# Shaping a minibinder for YjaB

This site poses a problem of mixed chemistry. The target, the putative N-acetyltransferase YjaB from Vibrio, presents valines, isoleucines and tyrosines that favor burial, next to lysines and acidic residues that need water or a polar partner. A binder must cover the first group while accommodating the second.

Target sequence: MYIKKAEVEDIEKIIELVVEVARHDIFPGLTEEGQAYFLSVVANEVRVSVLGADYQSVKLVIDGQLLGFAAIKKGHYITKLFVAGCIQGCGIGRKLLDHLISEFVTSETLALKASPNAVAFYQANGFSIEGQEEEINGIRYIPMKRVLSEMTQRAG

Starting design, a 72-residue minibinder: QNVYAALFEEFFRALERSGGSEPALRELKDMRDNFIYFFRFNGDEMDEEEKKELKEAIEAFERRLREYLSRR

Folding the sequences together gives this model.
């Protein structure tokens, strides 16, 4: 298993991963219109996350297979965190999150928009719900934030 | 570098290579609509420069697409 920078050549496989995971994990909570809209936009969201100057993104590879993808914007805003269904529940999502934090975070807080199915995962990883559930074009999300507390030991 | 403009340019090049094929044209139109959604979903985490870059890219794309279609 390794985690390394996502490259332009990975984009199509990353899109395939994100769509496959979303069909199982996200779509049950969406209307048909929300599902269609998700499918219509996800490719460009991945492209921006891999190619945009303000983004850092990584792929997770096991035995030559791309099985995870994560991206963060401007050192604080997590835009994508996806793990293949076959390896969910094995702590891989936490490993990807910890990798983003250790390598790219430049803020005392992290922010993201969680799909409803992922709220429990983020709560277990120190995130708190920051606002009410929202919906844009049938896609549901909950704003969440995490305060990184490692600095409090030094300040105290 | 404006990543939104770069993506639109790549898709226009694909349309031109296809000779204006219907699948390539549909993909270009879908891409425009997708970035309008992108702004709605991500706008609260975009600063004013990034919003300006996206808006300018969409406007340039729409102008270029209208010109392309008027000459077919």
């Amino acid at each position: 298993m390794y985690i390394k920078k996502a490259e332009v050549e990975d984009i199509e496989k990353i899109i395939e991963l994100v769509v496959e995971v979303a069909r199982h994990d996200i779509f049950p909570g969406l209307t048909e219109e929300g599902q269609a809209y998700f499918l219509s936009v996800v490719a460009n969201e991945v492209r921006v996350s891999v190619l945009g100057a303000d983004y850092q993104s990584v792929k997770l590879v096991i035995d030559g297979q791309l099985l995870g993808f994560a991206a963060i914007k401007k050192g604080h805003y997590i835009t994508k965190l996806f793990v293949a269904g076959c390896i969910q529940g094995c702590g891989i999502g936490r490993k990807l999150l910890d990798h983003l934090i250790s390598e790219f975070v430049t803020s005392e807080t992290l922010a993201l928009k969680a799909s409803p199915n992922a709220v429990a995962f983020y709560q277990a990883n120190g995130f708190s719900i920051e606002g009410q559930e929202e919906e844009i074009n049938g896609i549901r999300y909950i704003p969440m934030k995490r305060v990184l507390s490692e600095m409090t030991q030094r300040a105290g | 570098q404006n990543v939104y403009a770069a993506l639109f340019e790549e898709f226009f090049r694909a349309l031109e290579r296809s000779g204006g094929s219907e699948p390539a044209l549909r993909e270009l139109k879908d891409m425009r609509d997708n970035f309008i959604y992108f702004f709605r979903f991500n706008g609260d985490e975009m600063d004013e420069e990034e919003k300006k870059e996206l808006k300018e890219a969409i406007e340039a794309f729409e102008r270029r697409l209208r010109e392309y279609l008027s000459r077919r």

All structures and outcomes here are computed predictions, not measurements. Each mutant is built from and compared with the baseline, the best design so far. Target residues are always labelled as such; all others belong to the binder.

In the starting model, the binder's first helix lies against target Arg47, Val48 and Leu51. Its second helix spans from target Val48 to target Ile136 and Tyr141, and the acidic loop that follows meets target lysines.

## 1. p.Glu45Ser

Against the target, p.Glu45Ser is predicted to perform far worse than the baseline. In the loop, Glu45 rests against target Tyr77 and hydrogen-bonds through its backbone to target Lys73. With serine, the complex cannot be modelled reliably. Serine keeps the backbone, so the longer, charged side chain probably matters.

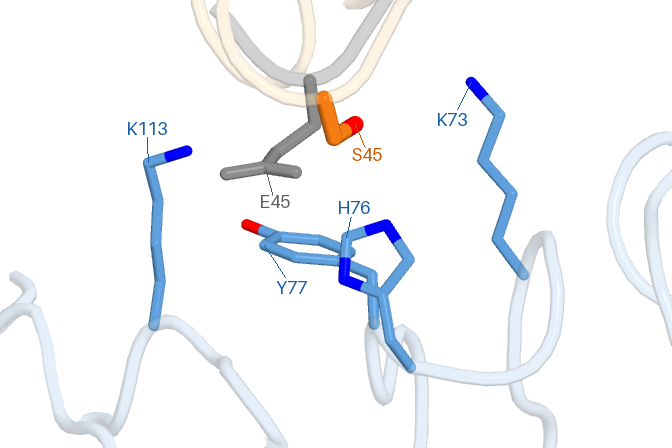
p.Glu45Ser beside target Lys73, His76, Tyr77 and Lys113, with the old side chain gray, the new one orange and target residues blue. The close-ups each come from a single predicted structure, whose polar contacts are dashed; the text follows the consensus of the predictions, so the two can differ.

## 2. p.Phe38Trp

Put simply, p.Phe38Trp makes this binder stick less tightly in the prediction. Phe38, on the second helix, contacts target Val48. Tryptophan keeps that contact and reaches target Glu45, while Asn42 settles against target Tyr77. The added contacts do not explain the decline, though the larger ring may fit awkwardly.

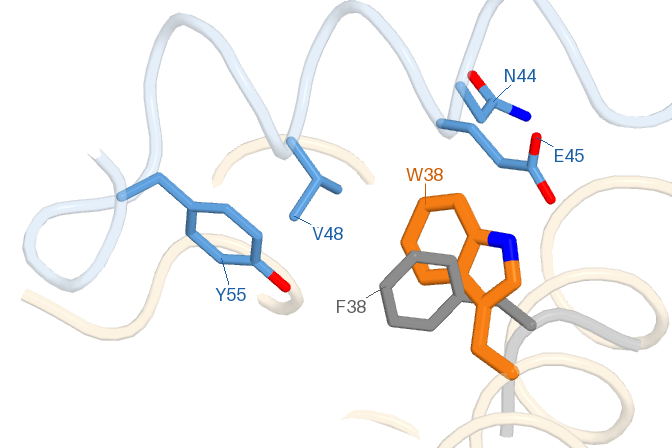
p.Phe38Trp with target Asn44, Glu45, Val48 and Tyr55.

## 3. p.Asp33Gln/p.Asp47Leu

Given p.Asp33Gln/p.Asp47Leu, the mutant is expected to fall short of the baseline in binding. Asp33 only grazes target Tyr37, and glutamine finds no lasting partner. Leu47 still touches target Lys74 but cannot form aspartate's salt bridge. Binder Tyr37 gains a backbone hydrogen bond to target Tyr37 but leaves target Ile136 and Ile139. Either loss could matter, and neither mutation is isolated.

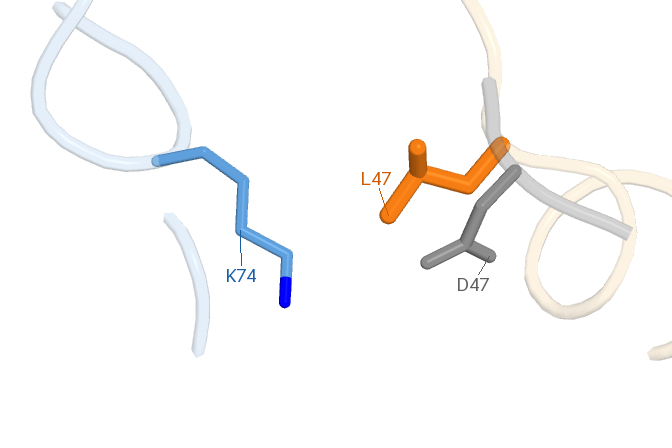
p.Asp47Leu beside target Lys74.

## 4. p.Asn42Phe

The p.Asn42Phe mutant is predicted to perform much worse than the baseline. Asn42, late in the second helix, brushes target Tyr77. Aromatic rings can pack well together, yet phenylalanine leaves the binder's placement uncertain. The space may suit only a small polar group.

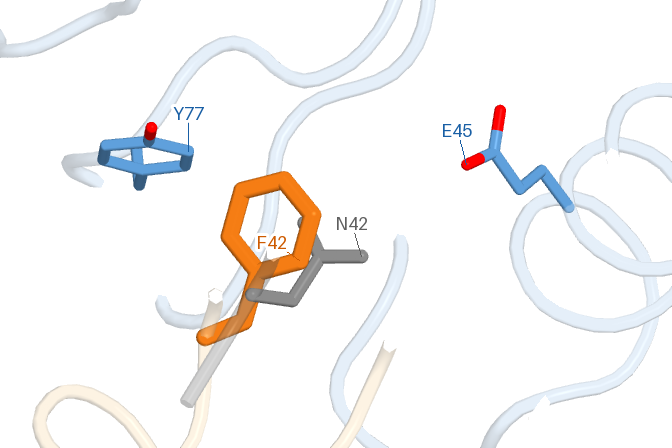
p.Asn42Phe near target Glu45 and Tyr77.

## 5. p.Phe11Gln/p.Phe38Lys

Together, p.Phe11Gln/p.Phe38Lys greatly loosen the binder's predicted hold. Phe11, on the first helix, lies against target Arg47, and Phe38 covers target Val48. Replacing both with polar residues yields no trustworthy complex. Lost hydrophobic burial is a plausible cause, but the two effects cannot be separated.

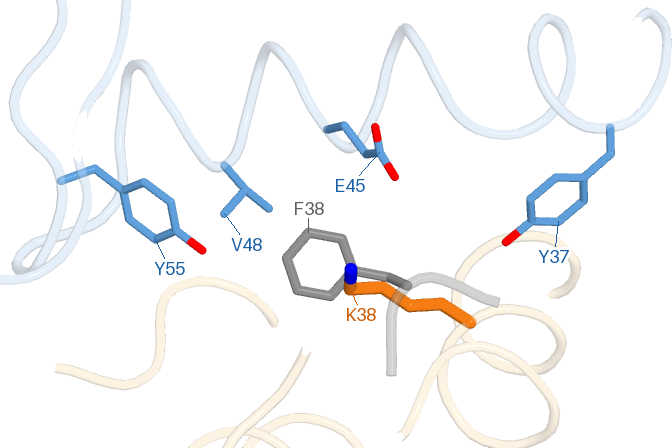
p.Phe38Lys among target Tyr37, Glu45, Val48 and Tyr55.

## 6. p.Phe38Met

With p.Phe38Met, expected binding falls far below the baseline. Methionine swaps the rigid ring beside target Val48 for a flexible, still hydrophobic chain. In this sequence it produces no dependable binding geometry, so there are no new contacts to explain the drop.

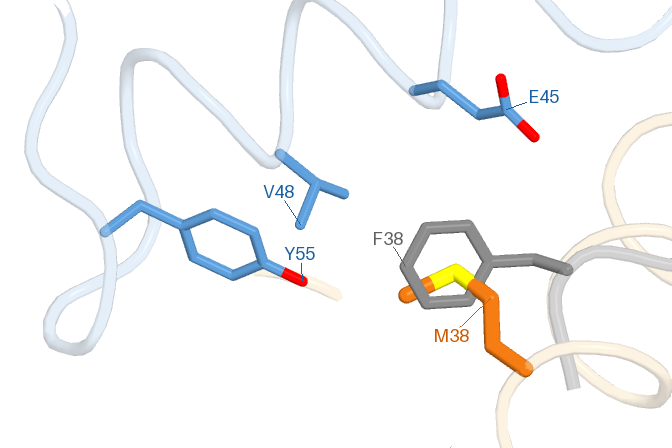
p.Phe38Met with target Glu45, Val48 and Tyr55.

## 7. p.Phe38His

Against the target, p.Phe38His is predicted to do far worse than the baseline. The contact with target Val48 gives way to an uncertain arrangement. Histidine keeps a ring, but its polar nitrogens may be poor company for a valine.

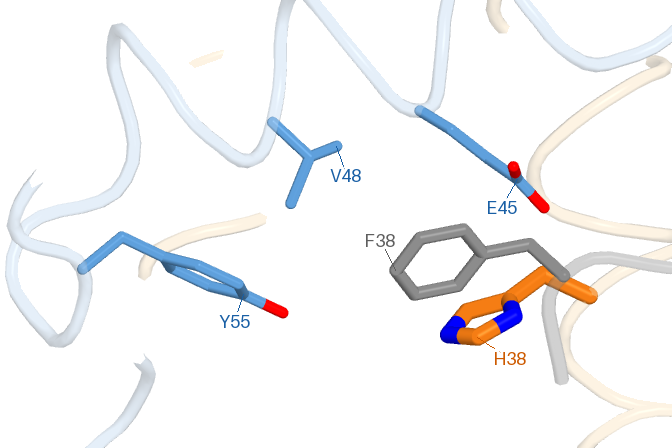
p.Phe38His with target Glu45, Val48 and Tyr55.

## 8. p.Asn42Gln

In the model, p.Asn42Gln makes the binder stick far less tightly. Glutamine keeps the amide beside target Tyr77 and adds just one methylene, yet the complex becomes unreliable. Alongside the phenylalanine result, this suggests that position 42 has little room for length.

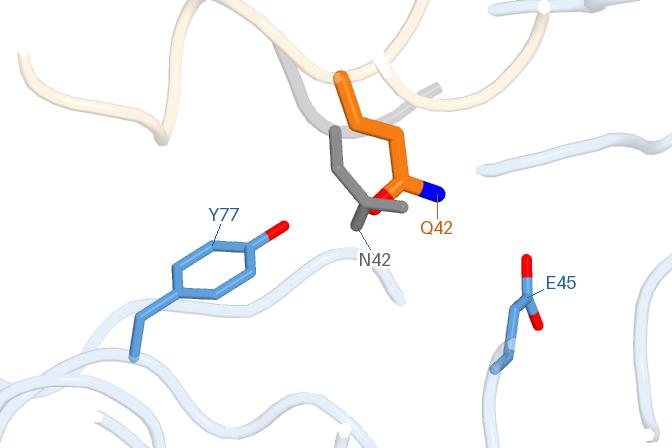
p.Asn42Gln near target Glu45 and Tyr77.

## 9. p.Asn34Ala/p.Phe41Lys

Given p.Asn34Ala/p.Phe41Lys, the mutant is expected to trail the baseline by a wide margin. On the second helix, Asn34 hydrogen-bonds to the backbone of target Ser40 and touches target Val41, while Phe41 lies against target Lys113 and Tyr141. The mutant has no credible placement. Lys41 might be repelled by target Lys113, though this pair alone cannot show that.

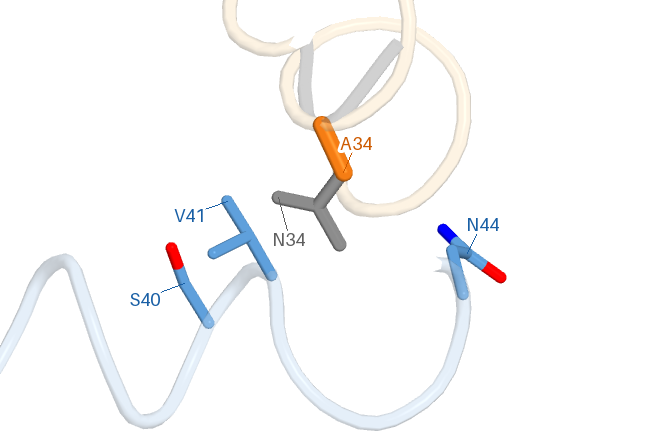
p.Asn34Ala near target Ser40, Val41 and Asn44, with the mutant laid onto the earlier design's pose.

## 10. p.Glu50Phe

The p.Glu50Phe mutant performs far worse than the baseline in the prediction. Glu50, on the third helix, forms a salt bridge with target Lys73 but also sits near the like charge of target Asp54. Phenylalanine removes both interactions, and the complex is left unresolved. The salt bridge may be worth more than the repulsion costs.

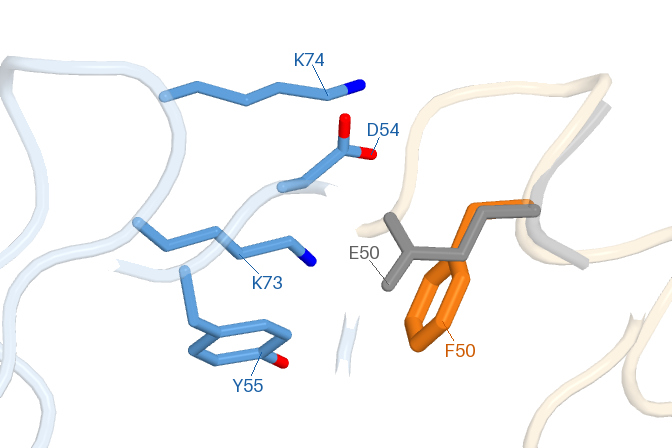
p.Glu50Phe near target Asp54, Tyr55, Lys73 and Lys74, with the mutant laid onto the earlier design's pose.

## 11. p.Glu53Gln

Put simply, p.Glu53Gln leaves the binder predicted to stick about as before. Neither residue at this third-helix position makes lasting contact with the target, which probably explains why the charge is dispensable. The mutation is not kept.

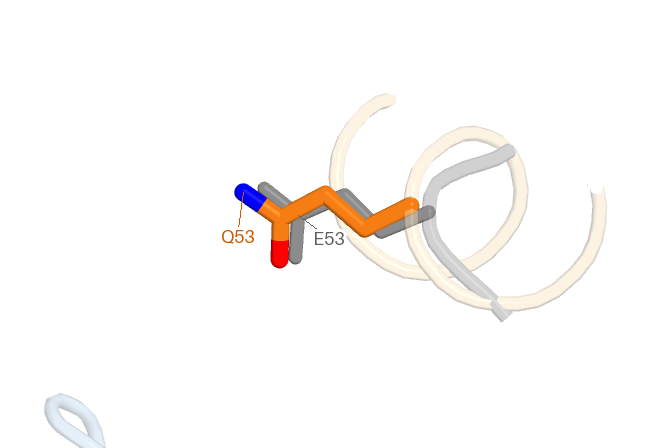
p.Glu53Gln, with no target residue close enough to be drawn.

## 12. p.Tyr37Gln/p.Phe38Tyr

With p.Tyr37Gln/p.Phe38Tyr, binding is expected to fall well short of the baseline. Binder Tyr37 spans target Tyr37, Val41, Ile136 and Ile139. Glutamine gives up that broad ring, while Tyr38 brings a hydroxyl to the position facing target Val48. No reliable complex emerges, and either change could be responsible.

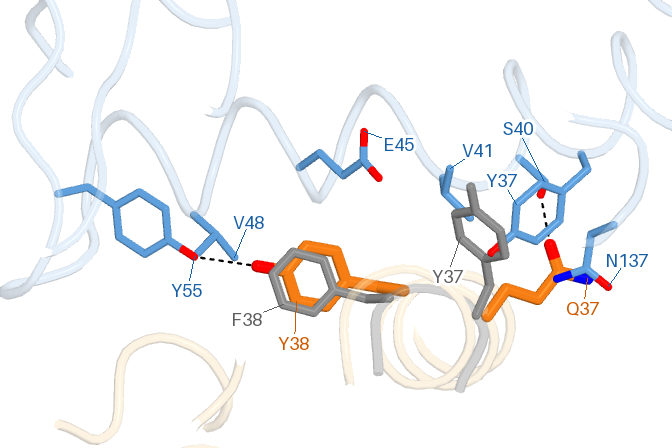
p.Tyr37Gln/p.Phe38Tyr among target Tyr37, Ser40, Val41, Glu45, Val48, Tyr55 and Asn137.

## 13. p.Asn34Ala/p.Phe41Met

Against the target, p.Asn34Ala/p.Phe41Met is predicted to perform better than the baseline. Ala34 gives up the hydrogen bond to target Ser40 and nestles against target Val41 and Asn44. Met41 preserves phenylalanine's contacts, including the backbone hydrogen bond to target Lys113, and adds target Ile136.

Nearby, binder Tyr37 reaches target Glu45 and Asn42 meets target Tyr77, while Phe35 draws away from target Asn44 and Val48. The helix seems to seat differently. Both mutations enter the baseline. Since mutant 9 also carried Ala34, its decline points to the lysine.

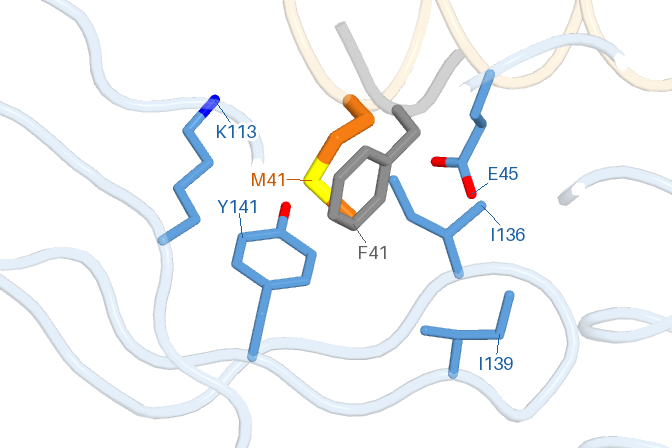
p.Phe41Met among target Glu45, Lys113, Ile136, Ile139 and Tyr141.

## 14. p.Glu27Ile/p.Phe35Met

Together, p.Glu27Ile/p.Phe35Met make the binder stick much less tightly in the model. Both lie on the second helix, where Glu27 has no stable target partner and Phe35 now only skims target Val48. The mutant's placement is uncertain, and such sparse contacts do not explain why.

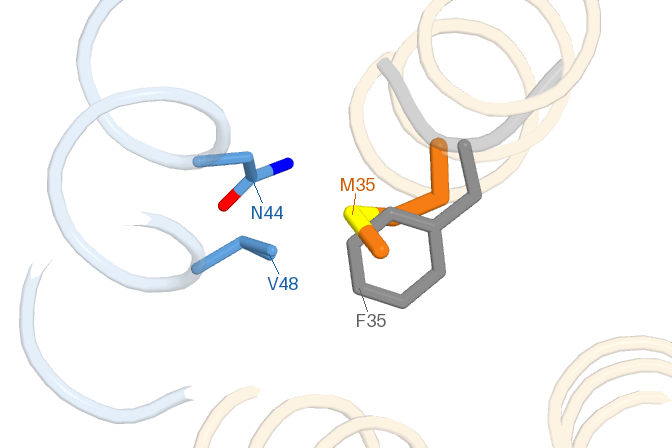
p.Phe35Met near target Asn44 and Val48.

## 15. p.Met31Glu/p.Glu45Asn

Given p.Met31Glu/p.Glu45Asn, the mutant is expected to bind far more weakly than the baseline. Met31 touches target Asn44, and binder Glu45 now hydrogen-bonds to target His76 besides contacting target Lys73 and Tyr77. No dependable complex remains. Shortening residue 45 echoes mutant 1, but the new charge at 31 may also contribute.

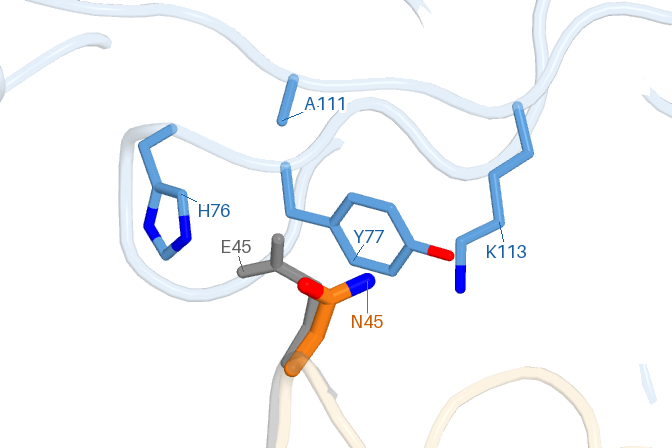
p.Glu45Asn near target His76, Tyr77, Ala111 and Lys113, with the mutant laid onto the earlier design's pose.

## 16. p.Tyr37Leu

The p.Tyr37Leu mutant is predicted to perform far worse than the baseline. Leucine keeps target Tyr37 and Val41 and picks up target Asn137, but loses target Glu45, Ile136 and Ile139. Ala34 loses its contacts, Met41 trades target Lys113 packing for target Ile139, and Phe35 regains target Asn44. Hydrophobicity alone seems insufficient here: tyrosine's reach may hold the helix in place.

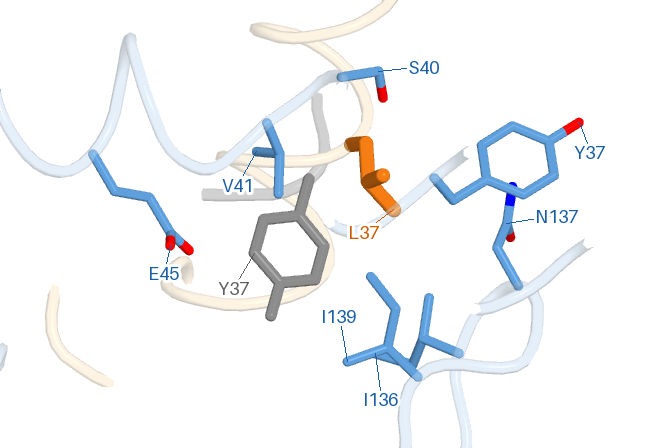
p.Tyr37Leu among target Tyr37, Val41, Glu45, Ile136, Asn137 and Ile139.

## 17. p.Met41Phe

Put simply, p.Met41Phe tightens the binder's predicted hold. The restored phenylalanine has the same partners as methionine, target Lys113, Ile136 and Tyr141, and Phe35 returns to target Val48. A rigid ring may fill this space better.

This becomes the baseline. It differs from the start only by p.Asn34Ala, which therefore improves the prediction on its own, perhaps because a small, helix-favoring residue allows a closer fit.

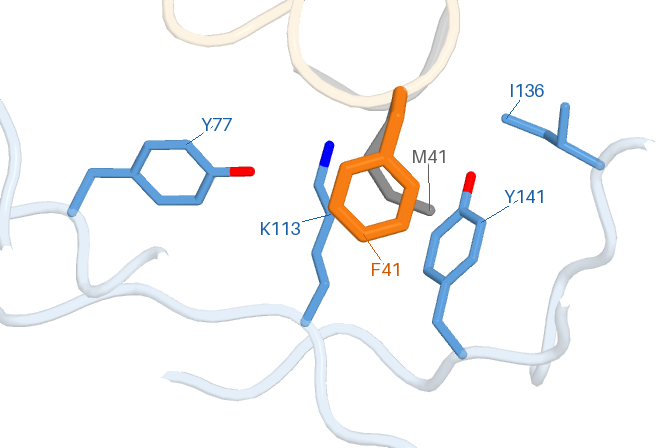
p.Met41Phe among target Tyr77, Lys113, Ile136 and Tyr141.

## 18. p.Met46Arg

With p.Met46Arg, expected binding falls far short of the baseline. Met46, in the loop, makes only glancing contact with target Lys73, and arginine leaves the complex poorly defined. A positive charge may disturb this meeting of binder acids and target lysines.

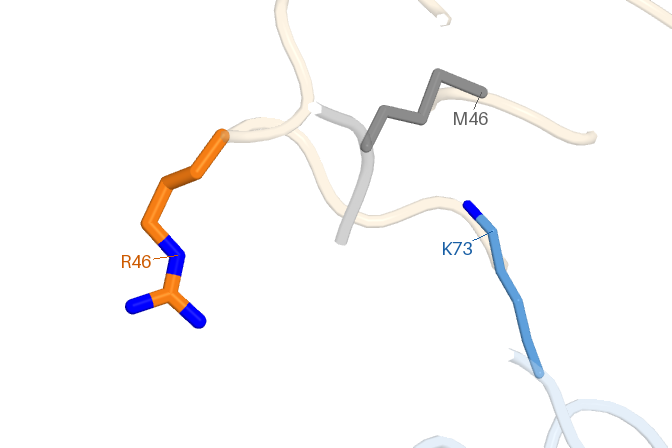
p.Met46Arg beside target Lys73, with the mutant laid onto the earlier design's pose.

## 19. p.Phe38Met

Against the target, p.Phe38Met is predicted to outperform the baseline, and it is kept. Methionine retains target Val48 and also reaches target Glu45. Tryptophan touched both too, so the contacts alone do not explain the gain.

The same mutation fared far worse in mutant 6, whose only difference is Asn34 in place of Ala34, one helical turn away. Alanine may seat the helix so that a flexible chain can fit.

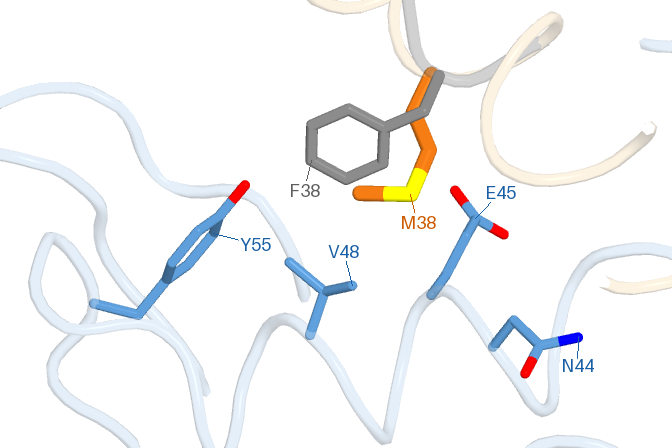
p.Phe38Met with target Asn44, Glu45, Val48 and Tyr55.

## The final design

The best design overall carries p.Asn34Ala/p.Phe38Met. It is predicted to bind far better than the start, with a confidently modelled interface.

Final sequence: QNVYAALFEEFFRALERSGGSEPALRELKDMRDAFIYMFRFNGDEMDEEEKKELKEAIEAFERRLREYLSRR

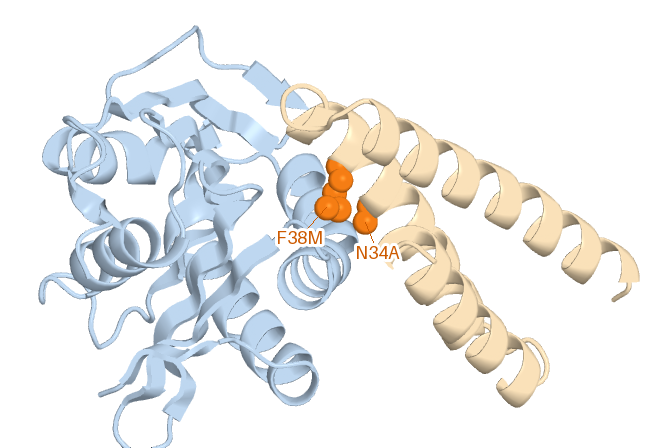
The final complex, with the target pale blue, the binder pale orange and the side chains that differ from the start as orange spheres.

## What this target wants

The predictions favor a largely hydrophobic second helix: small Ala34 against target Val41 and Asn44, broad Tyr37 reaching target Ile136 and Ile139, and Phe41 against target Lys113 and Tyr141. Beside target Val48 they favor Met38, but of the sequences tried, only in combination with Ala34. On the first helix, Val3, Tyr4, Leu7 and Phe11 cover the patch around target Arg47 and Val48, though none is tested alone.

At the polar edge, they favor short Asn42, which ends up hydrogen-bonded to target Tyr77, and full-length Glu45 beside target His76 and Tyr77. Asp44, Asp47 and Glu50 pair with target Lys113, Lys74 and Lys73, respectively.

They disfavor leucine at 37, tryptophan or polar residues at 38, longer side chains at 42, positive charge at 41 or 46, and removal of the acids that meet the target. Even a light contact can be sensitive, and a mutation's predicted value can reverse when a neighbor changes.